How does a small protein hold on to a surface where greasy and charged groups lie side by side? Exposed hydrocarbon favors being covered, but covering a carboxylate strips away its water, and the binder must offer a charge or a hydrogen bond in return. This is the problem posed by our target, a predicted 3-hydroxylacyl-ACP dehydratase (HotDog domain) from Cruoricaptor ignavus. All structures and binding effects described here are computed, and none was measured in an experiment.

Target sequence: MRKNIDLQNILPHREPMLMTDEVLEINHDSVTTKFLVKPDNIFCENGKFNEAGLIENCAQTCSTITGQNHFIDDENTDVIGFISNIKKVKIHALPGCGEEIICKARLLSEFENICHIACESFAGEQLLLEAEMVMFLQKISG

The starting design, a 79-residue minibinder: VSRKVEVRVIEAKGKPDLPGIRIRRALLYDKDGKPVAIVIIAASASVPDEEVDRVVEEIVEELGDVEELRIYVIRFPKN

A model of the two together, with the target as the first chain:
Amino acid sequence: MRKNIDLQNILPHREPMLMTDEVLEINHDSVTTKFLVKPDNIFCENGKFNEAGLIENCAQTCSTITGQNHFIDDENTDVIGFISNIKKVKIHALPGCGEEIICKARLLSEFENICHIACESFAGEQLLLEAEMVMFLQKISG
Amino acid sequence: VSRKVEVRVIEAKGKPDLPGIRIRRALLYDKDGKPVAIVIIAASASVPDEEVDRVVEEIVEELGDVEELRIYVIRFPKN
């Protein structure tokens, strides 16, 4: 289990599109992230974090689980996962701006460059979103 | 047959994180079991508005089978 992961090293997202603050726990096949919804977040509307924000938080959380597994040594080759399609999405509630989201993702299977991941997000004990997604791993030279 | 299509543009602050256009599609069902799609498009400041419009039109046609389509287009400021 690894903690204190620098998200800039495993995710390409940056402000204002970064929807993950911190990795609380991570291991080979699972991750838990934390995200505080600030009032000035681009997805805040009328005091609520909208569906697009929840989806981005979920997808970025899922990307951290595979980004860690494909870290390179010092040969300057990076691997990132791209999630373009998310299936079986259920949105149960939208959190208020100012609330903290905990998102949990787990690897269901991995075959070649394709990962299947399930995730759930929570505000406190309230389930916000659950989804399954397919991630394609891509090597980025640079 | 009537379906709902909504396009919402969000003017973001700051620089884009990657060049080009990134598209994320989420498929869900409402409480009545009807298919709904939510699409998030992030387009860097260097992408012309005409290109973003074309991508939106392609997505609307691609997802013609959903009962409701909501598209969020994030645009970033230019210099």

The site includes a target helix bearing Glu51, Ala52, Ile55 and Glu56, a strand edge around Ile86 and Val89, and loops bearing Pro16, Met17, Ile42, Phe43 and Glu45. The binder meets it mainly with four strands. Every mutation below is in the binder, and each design is compared with its parent, the best design up to that point.

What happens with Ile10→Val in the first strand, together with nearby Ala12→Glu?

Result: The pair is expected to reduce affinity sharply, and no reliable complex emerges. In the parent, Ile10 rests on target Phe43, while Ala12 grazes target Pro16 and Ile42. Valine offers less surface and glutamate brings a charge to a nonpolar patch, so either could be responsible.

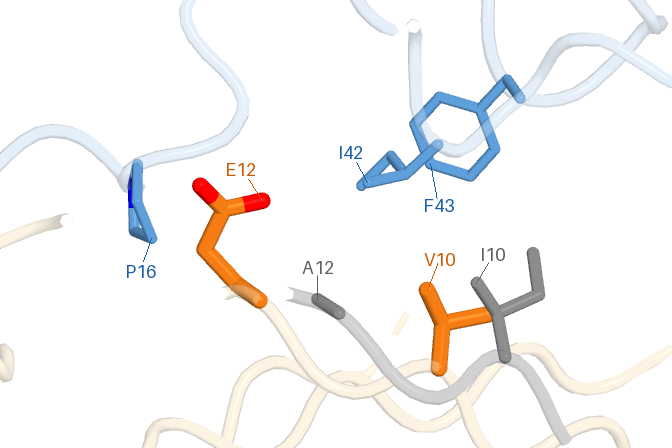
Ala12→Glu and Ile10→Val near target Pro16, Ile42 and Phe43, with old side chains gray, new ones orange and target residues blue. Throughout, dashed lines are the polar contacts of just the one model drawn; the description keeps to bonds found in a majority of the models.

How does the binder fare with Lys13→Arg, Ile38→Tyr and Arg70→Ile?

Result: A large drop in affinity is predicted, with no dependable pose. Loop residue Lys13 only brushes the target, but Ile38 on the third strand covers target Glu51 and Ile55, and Arg70 on the fourth forms a salt bridge with that glutamate. The design may crowd the helix while removing a compensating charge.

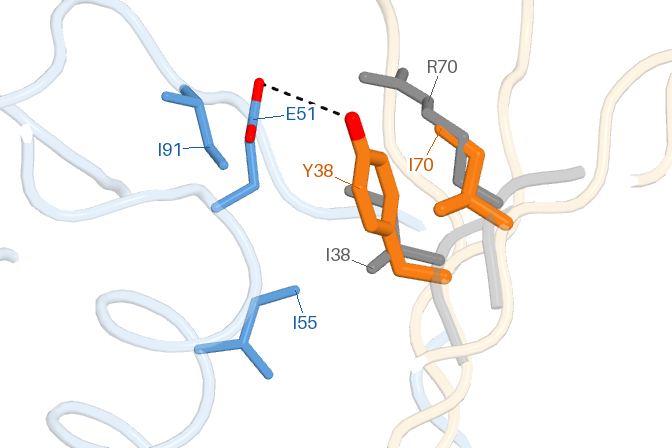
Ile38→Tyr and Arg70→Ile beside target Glu51, Ile55 and Ile91.

What if two strand positions become aromatic, through Leu28→Trp and Arg70→Tyr?

Result: This is expected to reduce affinity greatly. Trp28 extends the leucine's contact with target Val89 to Ile91, but Tyr70 finds no lasting partner, and the salt bridge to target Glu51 disappears. Binder Leu27 also loses its backbone hydrogen bond to target Val89. The added packing apparently cannot repay these losses.

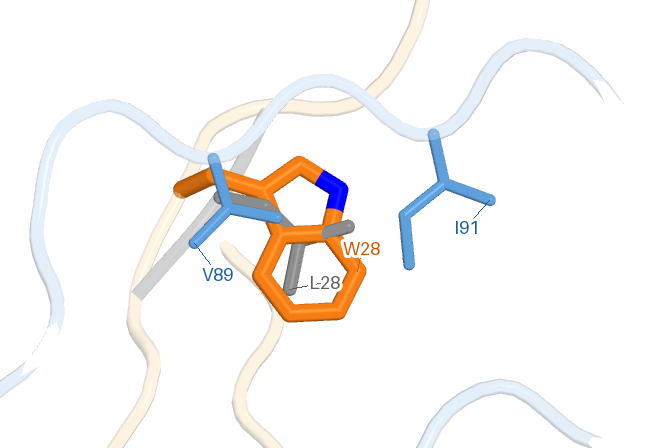
Leu28→Trp beside target Val89 and Ile91.

Can bulk move between strands, with Ala26→Leu and Ile74→Val?

Result: Predicted affinity falls steeply, and the binder's placement becomes uncertain. Ala26 on the second strand lies against target Ile55, where leucine may not fit. Ile74 on the fourth sits on target Met17, Ile42 and Phe43, and valine is a methylene smaller. This design alone cannot separate crowding from lost coverage.

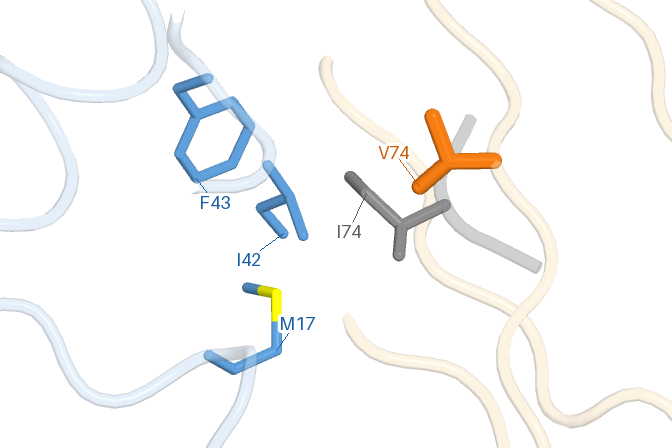
Ile74→Val, overlaid on the parent's pose, with target Met17, Ile42 and Phe43.

What do Ile10→Tyr and the loop mutation Gly14→Phe bring?

Result: They are expected to reduce affinity severely, and no convincing complex forms. Tyrosine puts a hydroxyl-bearing ring where Ile10 meets target Phe43. Gly14 only skims target Pro16, but glycine permits backbone angles that phenylalanine resists, so the loop could be at fault.

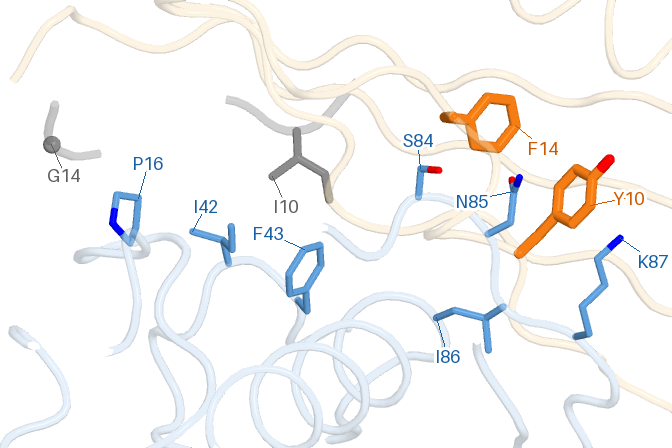
Ile10→Tyr and Gly14→Phe, overlaid on the parent's pose, with target Pro16, Ile42, Phe43 and Ser84 through Lys87.

How about Leu18→Trp, Ala26→Gln and Ile74→Phe together?

Result: Much weaker binding is predicted, without a trustworthy pose. All three enlarge a residue that already touches the target: Leu18 at target Pro12, Ala26 at Ile55, and Ile74 at Met17, Ile42 and Phe43. Overcrowding is plausible, and both larger replacements for Ala26 have now appeared in poorer designs.

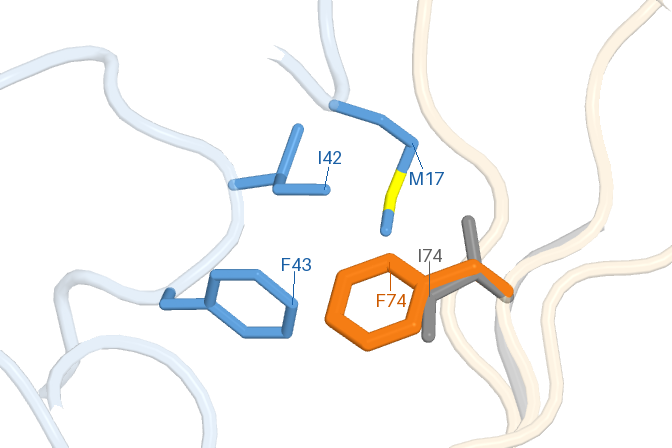
Ile74→Phe, overlaid on the parent's pose, with target Met17, Ile42 and Phe43.

What follows from neutralizing two charges, with Asp17→Asn in a loop and Arg24→Tyr in the second strand?

Result: The change is expected to reduce affinity, and the binder docks differently. In the parent, Arg24 lies across target Glu56, Ala59 and Ile86, forms a salt bridge with Glu56 and hydrogen bonds to the Ile83 backbone. Tyr24 makes no persistent contact. Asn17 trades packing on target Arg14 for a hydrogen bond to the target Gln8 backbone, probably a poor substitute for the arginine's anchorage.

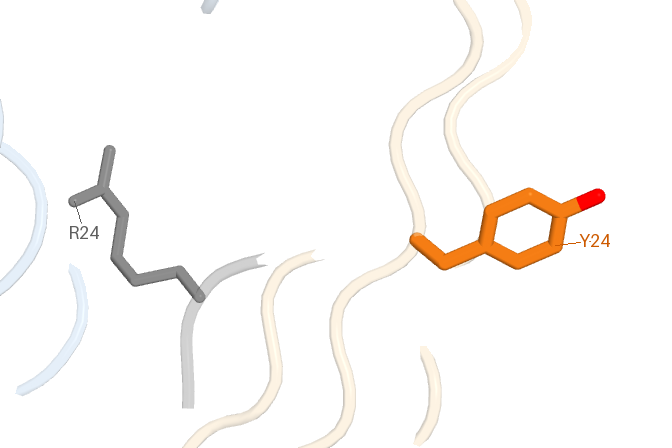
Arg24→Tyr, with the parent laid onto the new pose and no target residue near enough to draw.

What is the effect of Asp17→Leu with Ile40→Val in the third strand?

Result: Affinity is predicted to decline. Ile40 spans target Ala52, Ile55 and Glu56, whereas valine reaches only Ala52. Binder Tyr72 also loses its hydrogen bond and packing with target Glu51, and Leu17 merely grazes target His13 and Arg14. A looser fit against the helix is a likely explanation.

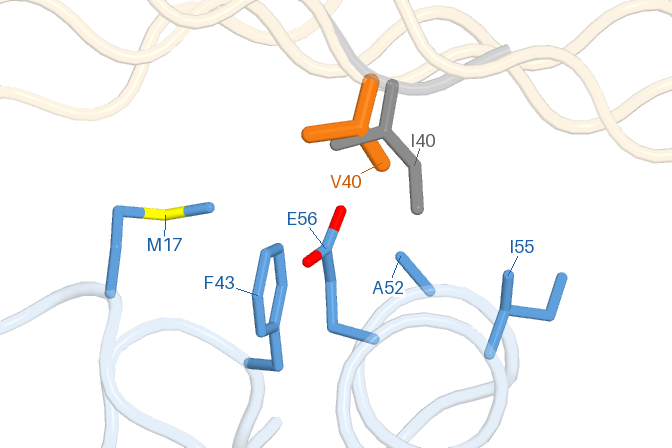
Ile40→Val among target Met17, Phe43, Ala52, Ile55 and Glu56.

How do the strand mutations Leu27→Phe and Tyr72→His turn out?

Result: They are expected to reduce affinity substantially, leaving no well-defined complex. Leu27 binds target Ile86 and Val89 through its backbone, which phenylalanine could in principle also do. Tyr72 covers target Glu51 and Ala52 while hydrogen bonding to the glutamate, and the shorter histidine may be unable to do both.

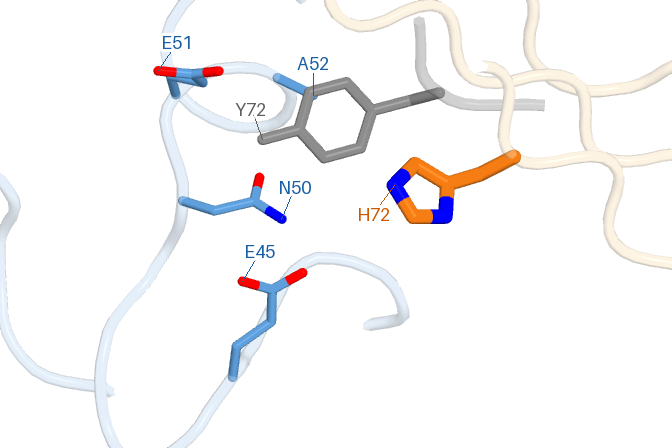
Tyr72→His, overlaid on the parent's pose, with target Glu45, Asn50, Glu51 and Ala52.

What about two conservative mutations, Leu18→Val and Arg70→Lys?

Result: The predicted loss of affinity is large, and no pose is convincing. Lysine keeps the charge that Arg70 presents to target Glu51, but lacks the reach and flat hydrogen-bonding group of arginine. Valine shortens the loop side chain that touches target Pro12. Preserving chemical class does not guarantee preserving geometry.

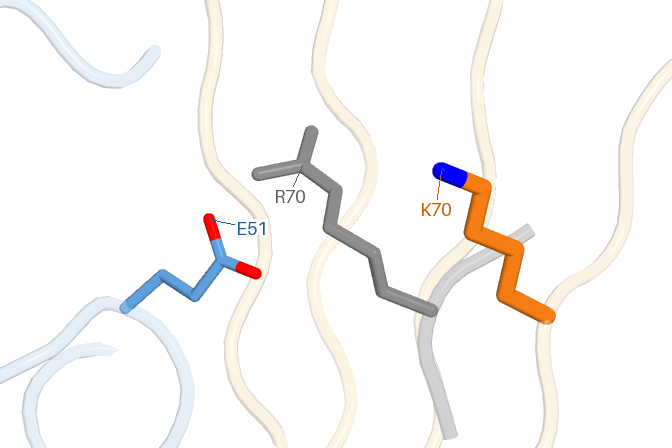
Arg70→Lys, overlaid on the parent's pose, with target Glu51.

Where do Lys13→Glu, Leu18→Tyr and Tyr29→Thr lead?

Result: This set is expected to reduce affinity markedly, and docking becomes unreliable. Lys13 and Tyr29 make only glancing contact with target Pro16 and Val89, respectively, while Leu18 rests on target Pro12. These modest contacts do not explain the size of the effect, though extra negative charge may be unwelcome near an acidic site.

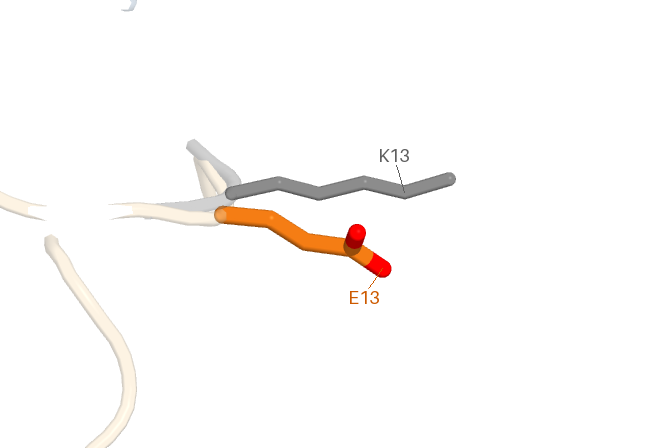
Lys13→Glu, overlaid on the parent's pose, with no target residue near enough to draw.

What happens when the fourth strand receives Arg70→Leu and Tyr72→Gln?

Result: Far lower affinity is predicted, with no credible binding mode. Both original residues engage target Glu51. Leucine cannot form the salt bridge, and glutamine, although able to hydrogen bond, lacks the ring that covers target Glu51 and Ala52. The glutamate probably loses much of its support.

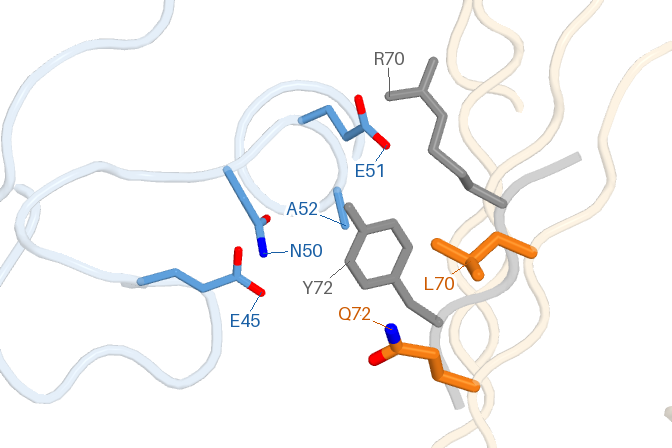
Tyr72→Gln and Arg70→Leu, overlaid on the parent's pose, with target Glu45, Asn50, Glu51 and Ala52.

How does the complex respond to Arg8→Gln and Arg24→Glu?

Result: The pair is expected to reduce affinity drastically. In the first strand, Gln8 gives up the salt bridge with target Glu45. Glu24 places a negative charge beside target Glu56, turning attraction into likely repulsion. Binder Ile40 and Tyr72 also lose packing on target Glu56 and Glu51, respectively.

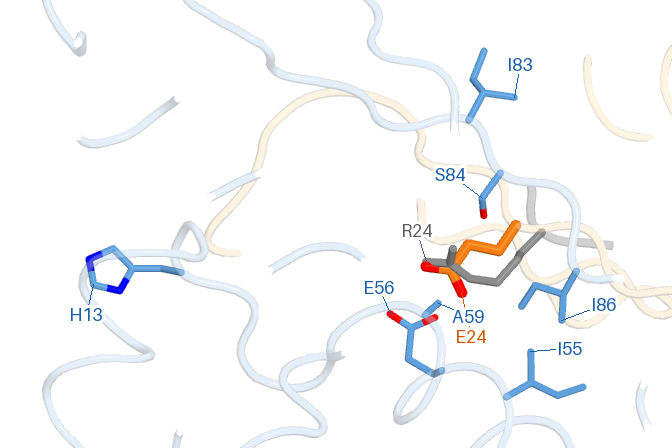
Arg24→Glu among target His13, Ile55, Glu56, Ala59 and Ile86.

What comes of Lys15→Asn in a loop, combined with Ile40→Tyr?

Result: Computed affinity drops heavily, and the complex is poorly defined. Lys15 only brushes target Glu15 and Pro16, so suspicion falls on the large ring replacing Ile40 against target Ala52, Ile55 and Glu56. With the earlier valine design, this suggests a space suited to isoleucine, although neither mutation was tested alone.

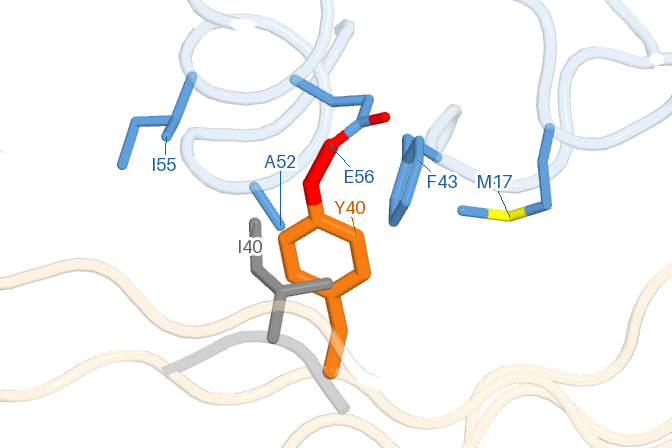
Ile40→Tyr among target Met17, Phe43, Ala52, Ile55 and Glu56.

What do Arg25→Pro in the second strand and Gly64→Lys in a loop do?

Result: They are expected to enhance affinity, and this design becomes the parent. Arg25 makes backbone hydrogen bonds with target Ser84 and Ile86 and leans on Asn85. Proline, which has no backbone NH, only grazes Ile86. Farther along, however, binder Ala26 now packs against target Ile86, and Tyr29 gains packing on target Lys88 and a backbone hydrogen bond with Val89. Proline may settle the strand into a better fit. Position 64 has no lasting target contact before or after, but an indirect contribution remains possible.

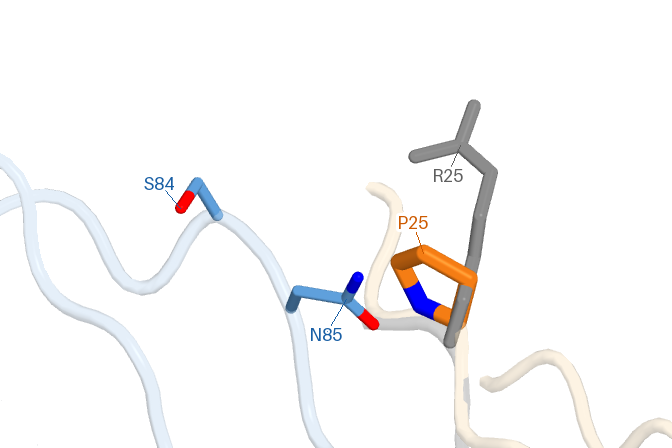
Arg25→Pro beside target Ser84 and Asn85.

How does this parent take Pro25→Tyr and Leu28→Ile?

Result: A steep reduction in affinity is expected, with no dependable pose. Tyrosine removes whatever backbone restraint proline supplies near target Ile86. Leu28 now covers target Val89 and Ile91, and isoleucine, which branches closer to the backbone, may fit them less well.

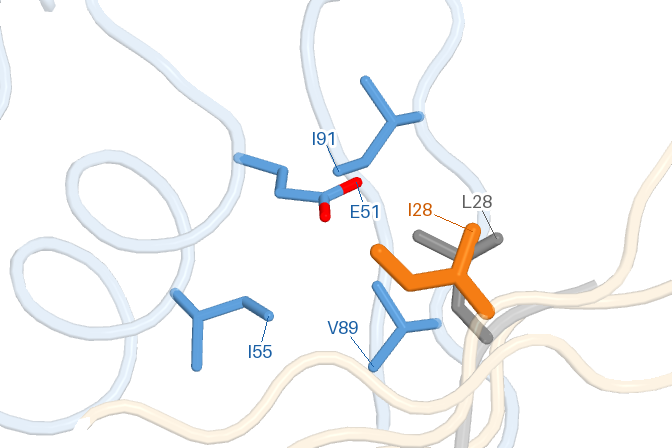
Leu28→Ile, overlaid on the parent's pose, with target Glu51, Ile55, Val89 and Ile91.

What about Ile10→Met, Leu28→Lys and the loop mutation Ser44→Pro?

Result: The combination is expected to enhance affinity, so all three carry forward. Lys28 keeps the packing on target Val89 and Ile91 and adds a salt bridge with Glu51. A hydrocarbon stem with a charged tip suits this mixed surface, and neither tryptophan nor isoleucine offers that pairing. Met10 keeps target Phe43 but releases Ile42, which binder Ala12 picks up, while binder Ala42 reaches target Met17. Position 44 stays off the interface. The salt bridge is an appealing explanation, but its share is not isolated.

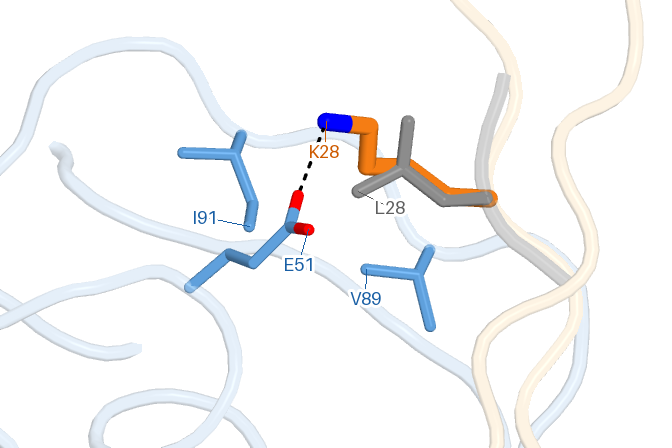
Leu28→Lys with target Glu51, Val89 and Ile91.

What follows from Arg24→His, Ile74→Phe and Phe76→Ile?

Result: Predicted affinity is greatly reduced. His24 hydrogen bonds to target Glu56 and Ser84, but lacks the arginine's salt bridge and packing. Phe74 keeps target Ile42 and Phe43 while losing Met17, and Ile76 abandons the phenylalanine's contacts with target Pro16 and Met17. Binder Met10 also leaves target Phe43. Both charge pairing and nonpolar coverage appear to suffer.

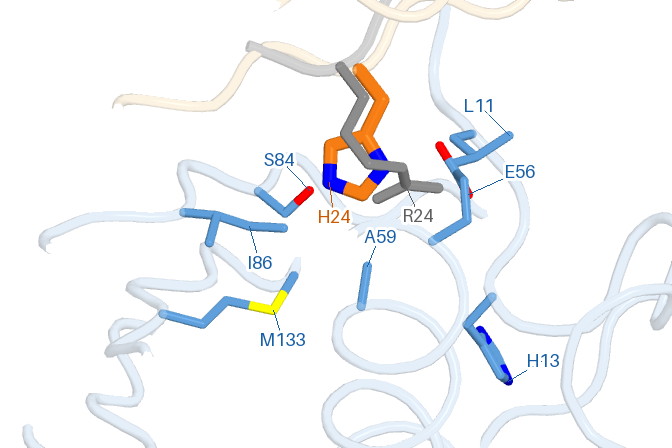
Arg24→His among target His13, Glu56, Ala59, Ser84 and Ile86.

How does the binder fare with Met10→Phe and Ile74→Val?

Result: This pair is expected to enhance affinity, and both mutations are kept. Phe10 lies against target Phe43 and Glu45, and Val74 retains target Met17, Ile42 and Phe43. Binder Arg24 loses a hydrogen bond to target Ser84, and binder Ala42 leaves target Met17. The smaller valine may make room for the ring. Valine at 74 fared badly alongside Ala26→Leu, and tyrosine at 10 alongside Gly14→Phe, so the companion mutations or the different parent may account for those outcomes.

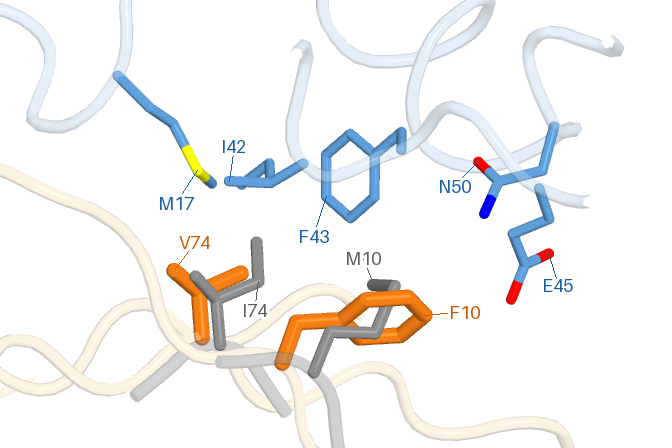
Ile74→Val and Met10→Phe with target Met17, Ile42, Phe43, Glu45 and Asn50.

That design is the best overall, with a confidently modelled interface and predicted affinity far above that of the start. It carries Ile10→Phe, Arg25→Pro, Leu28→Lys, Ser44→Pro, Gly64→Lys and Ile74→Val.

Its sequence: VSRKVEVRVFEAKGKPDLPGIRIRPALKYDKDGKPVAIVIIAAPASVPDEEVDRVVEEIVEELKDVEELRIYVVRFPKN

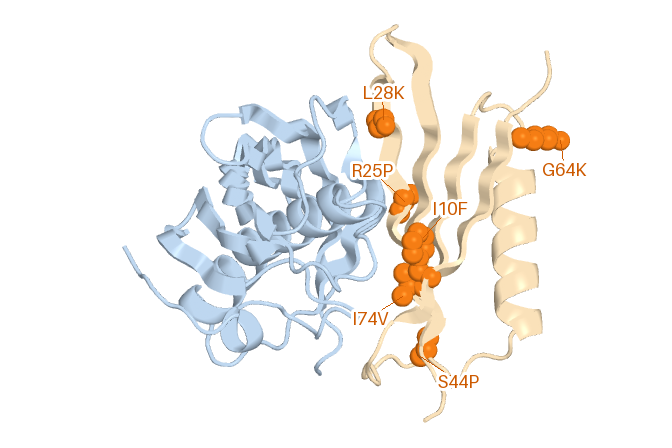
The whole final complex, with the target pale blue, the binder pale orange and side chains that differ from the start as orange spheres.

What, then, does this target want? The predictions favor long, positive side chains facing its glutamates: binder Arg8 at target Glu45, Arg22 and Arg24 at Glu15 and Glu56, and Lys28 and Arg70 at Glu51, supported by the hydrogen bond from Tyr72. They favor closely fitted nonpolar residues on the target helix, namely a small Ala26 and medium-sized Ile38 and Ile40. On the target loops, they favor binder Phe10 at target Phe43, Val74 at Met17, Ile42 and Phe43, and Phe76 at Pro16. Binder Leu27 and Tyr29 should pair their backbones with the target's strand edge, an arrangement seen with proline at 25.

Because mutations came in groups, the warnings are inferences. The predictions argue against replacing binder Arg24, Arg70 or Tyr72, bringing negative charge near target Glu56, shortening binder Ile40, or adding bulk at binder positions 26, 38, 40 and 74. They lean toward side chains that cover the target's hydrocarbon and satisfy the neighboring charge at once.